Designing a minibinder against the Toprim domain of ribonuclease M5

An exposed β-strand poses a double chemical problem: its backbone needs hydrogen-bond partners, while the side chains around it, some oily and some charged, need a complementary surface. The Toprim domain of ribonuclease M5 1 from Ligilactobacillus salivarius presents such a site to a 94-residue minibinder.

Target sequence: KEVIVVEGKDDTKRIQMAVNADTLETRGSAISDETLDQIEDLYDKRGVIVFTDPDFSGEKIRKIITEAIPGVKHAFLTKHDAAP

Starting binder sequence: PSERYVRRSIEAVRRVLSRRPGLRILSVRVRPDGDRVIIEFRFVDADGDPLTATVILARRGVLPIVHHVDPRKPFTDDDERLFYEIGRALDRVQ

Predicted complex (target, then binder):
Amino acid sequence: KEVIVVEGKDDTKRIQMAVNADTLETRGSAISDETLDQIEDLYDKRGVIVFTDPDFSGEKIRKIITEAIPGVKHAFLTKHDAAP
Amino acid sequence: PSERYVRRSIEAVRRVLSRRPGLRILSVRVRPDGDRVIIEFRFVDADGDPLTATVILARRGVLPIVHHVDPRKPFTDDDERLFYEIGRALDRVQ
């Protein structure tokens, strides 16, 4: 059962409306080494999907995690939660 | 999700994949999962690398998940562009 890495609480809420999955929140694009270590451990044990919006902050998060863990899967939630 | 919405979602993703030179679709599989529908696209990119796009159609959202079948393969800028194109195409489906 994979864990979905998201930026914050609003993303967790959006994901849980679509799927029943555990999330890990980075709480911004400045991802700490401790958070990366946590993500790596989860990747090894369960698998990881990176969910971010297709914006500058989200792309930064996705690239940081992908550089650390090339095998992560990639997702984003599209239109039904479109906040302006 | 309705059968029409599912069909249109498949068509939208298939169009994105078909526009990519050298990309070859291997299979498209659809399965129900409770009140959701899971669509799995298996394909090979121009470099010969197999990838999967899994689209979860739920009541309150659409969640495309894209990855290389070989987890050691890096997710390139070109893969990322494909991923965003898939998402945008799905965003336009009604």

All structures here are predicted, and every binding outcome is computed from their interfaces rather than measured.

Initially, the binder's fourth strand pairs with the target backbone at His74 and Thr78. Its third strand and the following loop meet target Met17, Ala18 and Val19, while its second helix lies across target Phe76 and reaches Glu59 and Lys63. Every mutation is in the binder, and each variant is compared with the parent sequence, meaning the best design so far.

1. Ala58→Ser scores below the parent sequence. Ala58, on the third strand, rests its methyl group against target Ala18, whereas the serine variant cannot be placed reliably on the target. A hydroxyl is costly to remove from water, and this nonpolar contact probably offers it no compensating hydrogen bond.

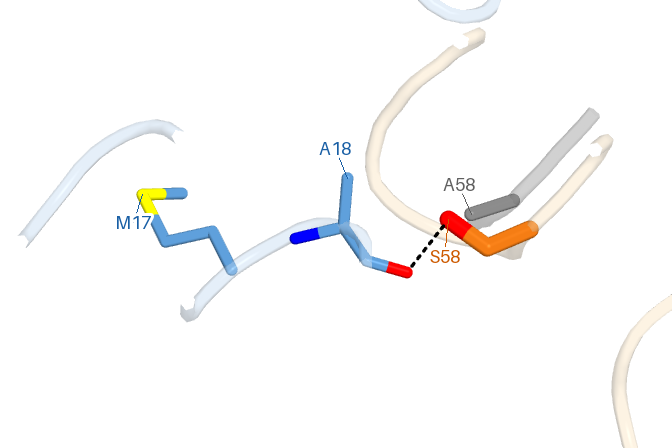
Ala58→Ser beside target Met17 and Ala18, with the old side chain in gray, the new one in orange and target residues in blue. In every panel, a dashed line is a polar contact in that particular model; the discussion ignores those that don't recur across predictions.

2. Ile65→Ala gives a predicted loss. From the fourth strand, isoleucine reaches target Ile49, Lys73 and Ala75. With alanine, the model finds no dependable arrangement of the complex. A lone methyl group is presumably too short to cover this largely hydrocarbon patch.

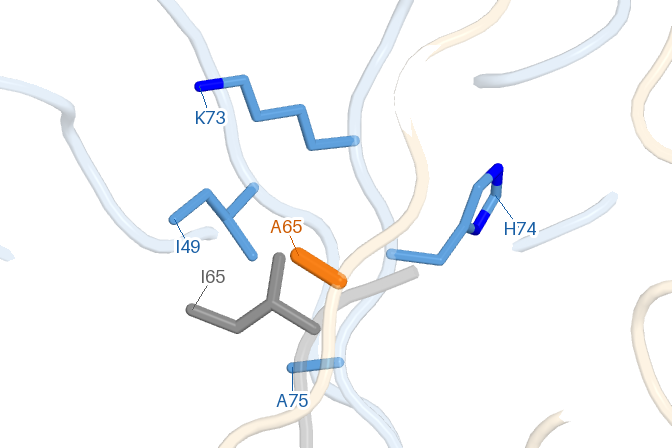
Ile65→Ala with target Ile49, Lys73, His74 and Ala75.

3. Tyr5→Leu/His67→Asp is predicted to bind worse. In the parent sequence, Tyr5 of the first helix only grazes target His80, and His67 of the fourth strand lies against target Lys73. The variant's placement is uncertain, so its contacts cannot show which mutation is responsible.

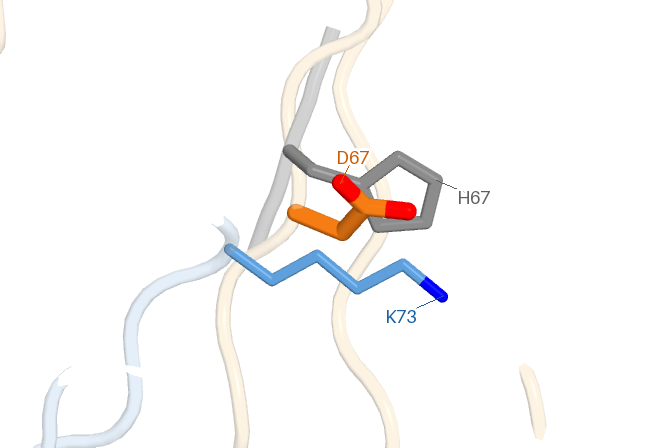
His67→Asp beside target Lys73.

4. Gly87→Ile brings a predicted gain. Glycine in the second helix hardly reaches target Phe76 and Thr78, but isoleucine sits against the Phe76 ring. Binder Leu63 also gains contact with target Leu77. The added nonpolar packing seems to outweigh what is lost: binder Tyr84 leaves target Phe76, and binder Asp91 leaves target Thr78 and Lys79. Ile87 is carried forward.

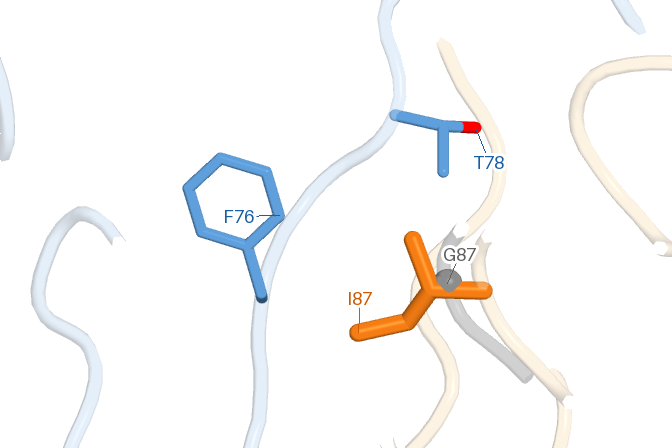
Gly87→Ile with target Phe76 and Thr78.

5. Val93→His scores below the new parent sequence. Val93 lies in the C-terminal loop and has no consistent contact with the target, yet the histidine variant yields no trustworthy model of the complex. The contacts do not explain this result.

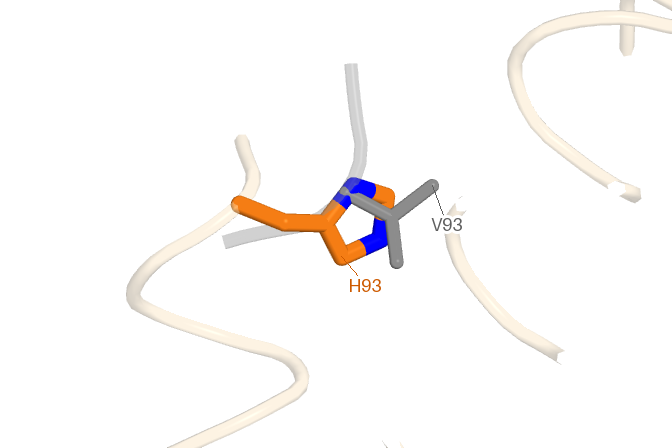
Val93→His, with no target residue close enough to be drawn.

6. His67→Asp, now tried alone, is a predicted loss. Aspartate stays against target Lys73 and forms a salt bridge with it, and binder Pro64 gains a backbone hydrogen bond to target Phe76. However, binder Leu63 and Ile65 lose contact with target Phe76 and Ala75, respectively, and binder Pro71 loses its backbone bond to target Gly71. The new charge pair apparently cannot pay for this rearrangement.

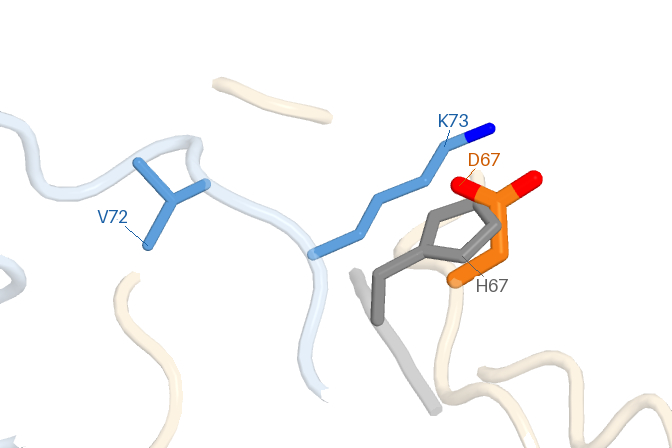
His67→Asp with target Val72 and Lys73.

7. Tyr5→Met/Arg60→Met scores far below the parent sequence. Before mutation, Tyr5 rests on target Ala82 and the loop residue Arg60 on target Met17. Afterward, the binder has no well-defined position. Methionine lacks both tyrosine's ring and arginine's charge, and either difference could matter.

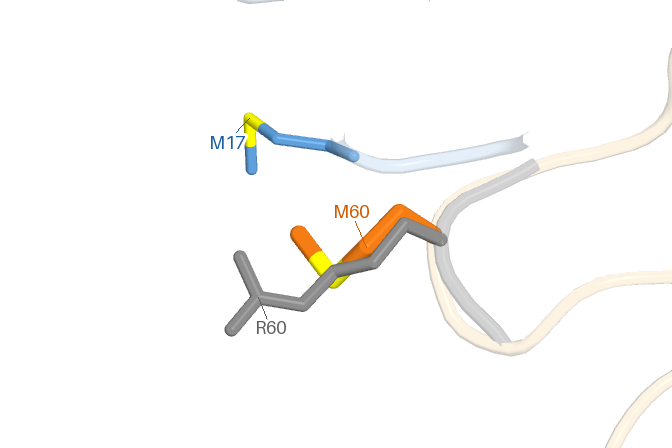
Arg60→Met beside target Met17.

8. Phe83→Gly produces a large predicted gain. The phenylalanine, on the second helix, contacts target His74, Ala75 and Phe76, while glycine merely brushes Phe76. The binder shifts, bringing its Pro64 and Val66 against target Phe76, with a backbone hydrogen bond from Pro64. In exchange, binder Val62 loses its backbone bond to target Thr78, and binder Leu63 leaves target Phe51 and Phe76. The bulky ring may have kept the strands from settling together. Gly83 joins the parent sequence.

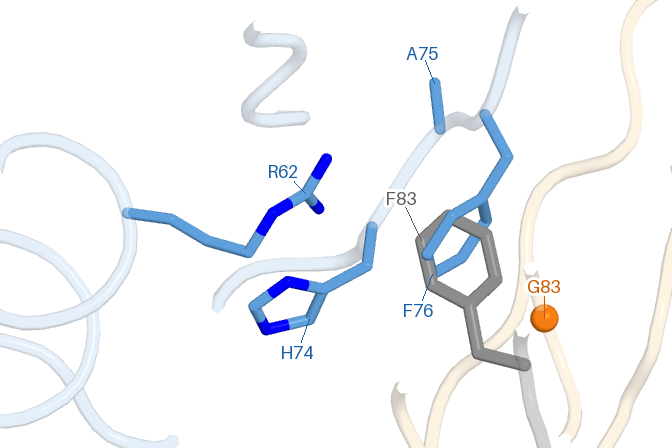
Phe83→Gly with target Arg62, His74, Ala75 and Phe76.

9. His67→Leu/Asp78→Glu is predicted to bind far worse. Whereas His67 lies against target Lys73, Leu67 bonds to the backbone of target His74 and touches Phe76. Binder Ile65 now pairs with target Phe76, suggesting that the strand has slipped in register, and contacts with target Ile15, Ala18 and Val19 are lost. Binder position 78, in the second helix, makes no lasting target contact in either form, although its contribution cannot be excluded.

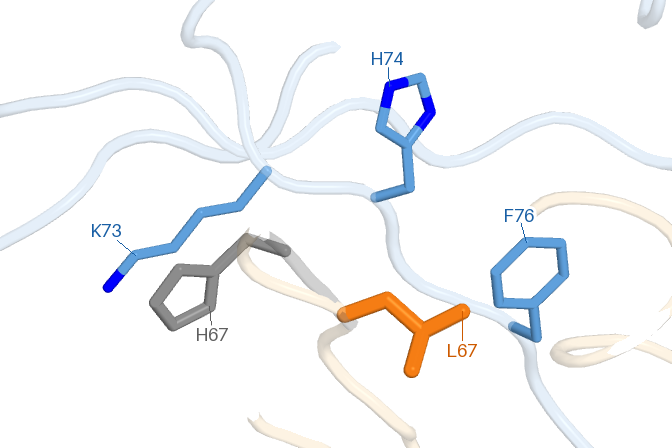
His67→Leu with target Lys73, His74 and Phe76.

10. Pro64→Leu/Pro71→Asp scores above the parent sequence. Leu64 preserves the backbone bond and packing with target Phe76, and the loop residue Asp71 preserves the backbone bond to target Gly71. Binder Val62 regains its pairing with target Thr78, though some packing against target Ile15 and Ala75 disappears. Leucine generally suits a strand better than proline, but neither mutation is tested alone. Both are carried forward.

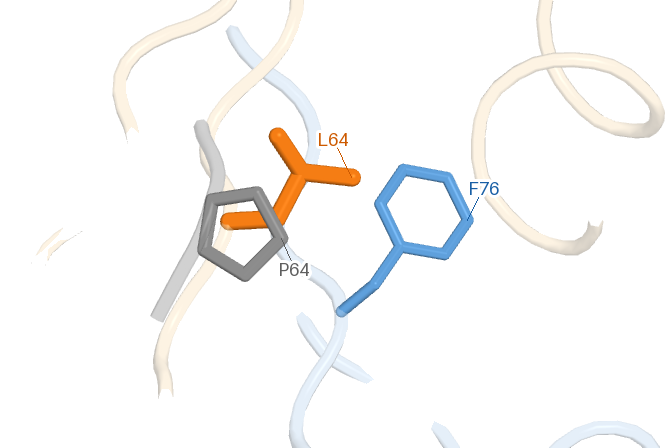
Pro64→Leu beside target Phe76.

11. Leu63→Asp/Ile65→Val causes a large predicted loss. Leu63 spans target Val19 and Leu77, but aspartate retains only Leu77. The shorter Val65 keeps target Lys73 and loses Ile49. Binder Ile56 and Ala58 also part from target Val19 and Ala18. Adding charge and removing bulk together probably undermine this hydrophobic face of the binder's sheet.

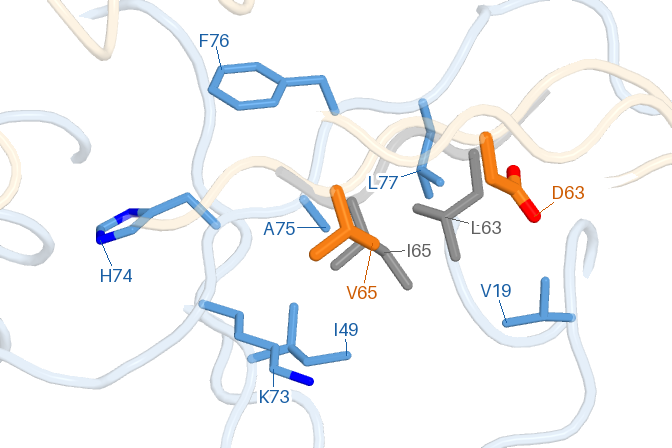
Leu63→Asp/Ile65→Val with target Val19, Ile49 and Lys73 through Leu77.

12. Leu63→Pro/Val66→Ile scores far below the parent sequence. Pro63 loses target Val19 and only skims Leu77. The binder shifts, and position 66 trades its backbone bond to target His74 and contact with Phe76 for packing against target Ile49 and Lys73. Contacts with target Met17 and Ala18 are lost, as is the pairing at Thr78. Proline lacks an amide hydrogen and may distort the strand, though its effect is not isolated.

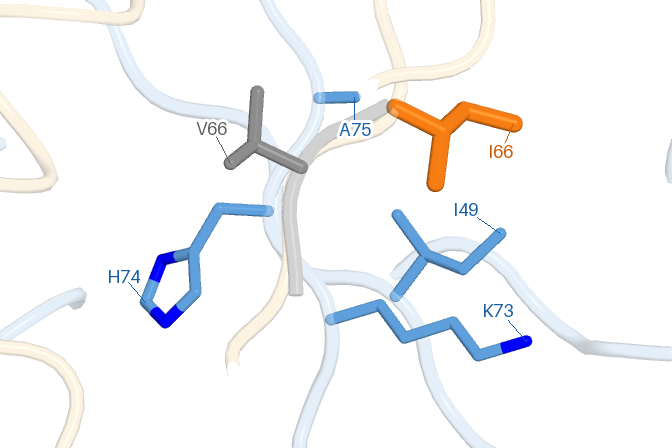
Val66→Ile with target Ile49, Lys73, His74 and Ala75, the old binder superimposed on the new pose.

13. For Ile65→Glu/Lys73→Leu, the predicted loss is large. Glu65 still meets target Ile49 and Lys73, and the binder's own loop position 73 remains at the fringe of target Pro70. Binder Val66 loses contact with target Phe76. With so little rearrangement, a plausible cost is placing a carboxylate against nonpolar Ile49, although the loop mutation may contribute.

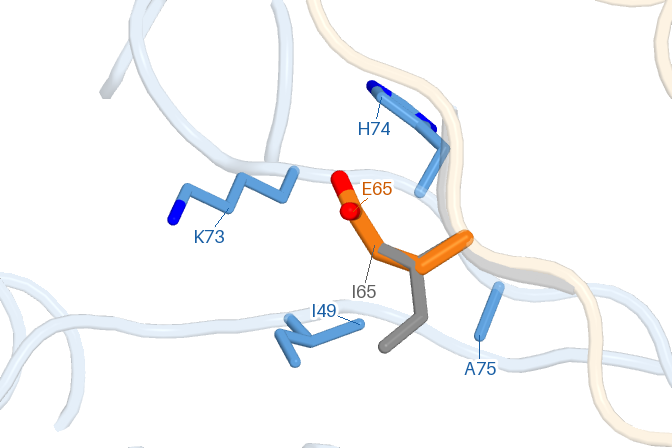
Ile65→Glu with target Ile49, Lys73, His74 and Ala75.

14. Ser2→Arg/Ile65→Leu is predicted to bind worse. Neither residue at binder position 2 engages the target consistently. Leu65 keeps target Ile49 but exchanges Lys73 for Ala75, and binder Asp91 gains a hydrogen bond to the backbone of target Lys79. Leucine and isoleucine are isomers, so if position 65 is responsible, shape matters there as well as hydrophobicity.

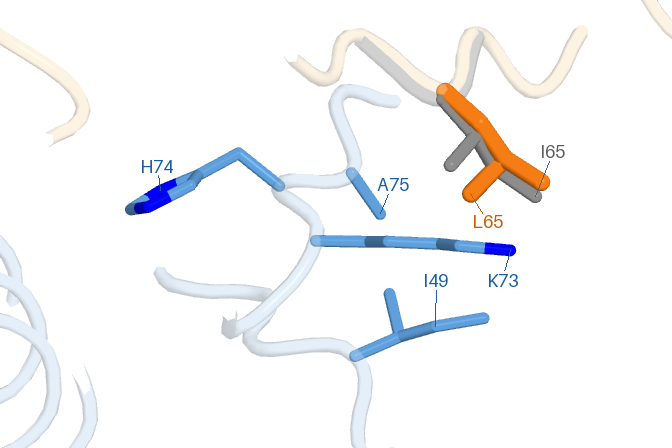
Ile65→Leu with target Ile49, Lys73, His74 and Ala75.

15. Phe75→Asp scores far below the parent sequence. This loop phenylalanine covers target His74 and Phe76. Aspartate instead hydrogen-bonds to His74 and pairs its backbone with target Pro70. Binder Asp91 gains a bond to target Lys79, but binder Val66 leaves target Phe76, Asp71 loses its bond to target Gly71, and Asp77 loses its salt bridge to target Lys63. The new polar bonds seem a poor substitute for aromatic packing.

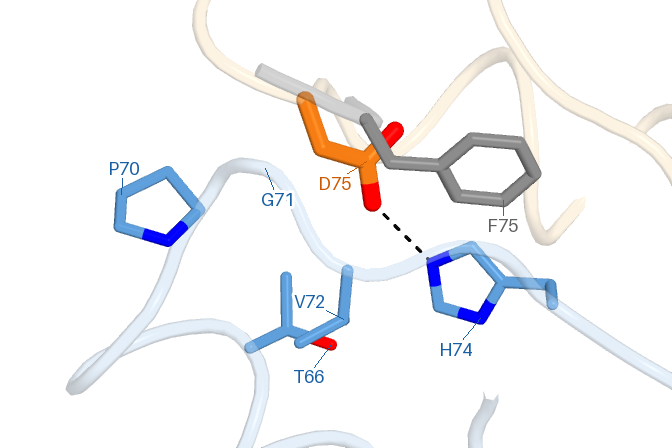
Phe75→Asp with target Thr66, Pro70, Gly71, Val72 and His74, the old binder superimposed on the new pose.

16. Gln94→Met leaves predicted binding essentially unchanged. Neither side chain at the binder's C terminus has a persistent target contact, which is consistent with the neutral result. The parent sequence keeps Gln94.

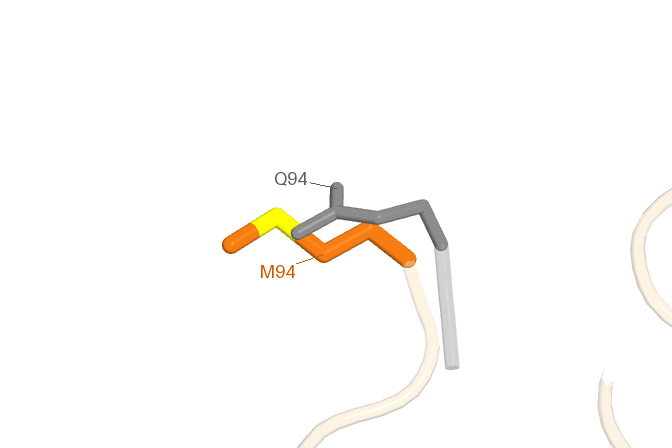
Gln94→Met, with no target residue near enough to be shown.

17. Ala58→Leu/Val62→Met gives a predicted loss. Met62 retains valine's backbone bonds and packing with target Thr78, and binder Asp91 gains a bond to target Lys79. Leu58 reaches target Val19 as well as Ala18, but binder Ile56 and Leu63 lose Val19, and binder Arg60 loses target Met17. The larger leucine may crowd out its neighbors, though a role for Met62 remains possible.

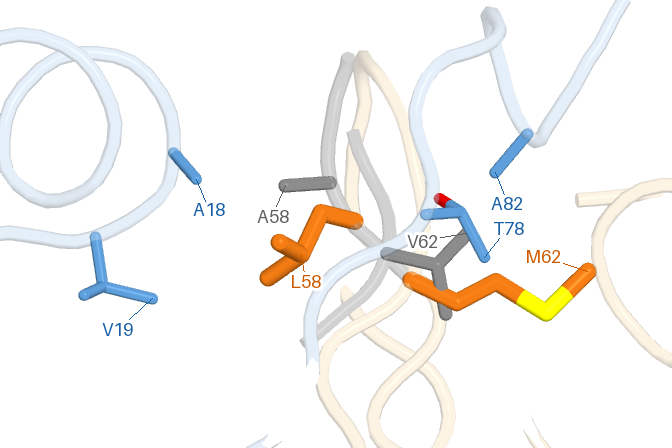
Ala58→Leu/Val62→Met with target Ala18, Val19, Thr78 and Ala82.

The best design overall is variant 10, which carries Pro64→Leu/Pro71→Asp/Phe83→Gly/Gly87→Ile relative to the start. It is predicted to bind far better than the starting binder, and its interface is modelled with confidence.

Final binder sequence: PSERYVRRSIEAVRRVLSRRPGLRILSVRVRPDGDRVIIEFRFVDADGDPLTATVILARRGVLLIVHHVDDRKPFTDDDERLGYEIIRALDRVQ

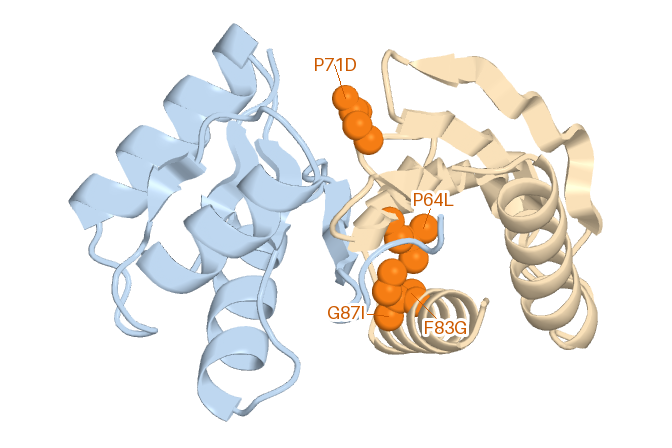
The whole final complex, with the target in pale blue, the binder in pale orange and side chains that differ from the start as orange spheres.

Against this target, the predictions favor a binder strand held in register, with Val62, Leu64 and Val66 bonded to the backbones of target Thr78, Phe76 and His74, and loop position 71 bonded to target Gly71. One face of the sheet calls for closely fitted nonpolar side chains: Leu63 against target Val19 and Leu77, Ile65 against target Ile49 and Lys73, Ile56 against target Val19, and a small Ala58 against target Ala18. At the margins, the favored design keeps Arg60 beside target Met17 and His67 beside target Lys73.

On the other face, the predictions favor surrounding target Phe76 with the binder's aliphatic Leu64, Val66 and Ile87 and aromatic Phe75 and Tyr84, with glycine leaving room at position 83. Binder Asp77 and Glu80 add salt bridges to target Lys63 and Arg62. The models argue against a bulky ring at binder position 83, aspartate at 67 or 75, serine at 58 and alanine at 65. Less directly, paired mutations caution against charge at 63 or 65, proline at 63 and extra bulk at 58. A new salt bridge or hydrogen bond is not expected to help if it displaces the surrounding packing and backbone pairing.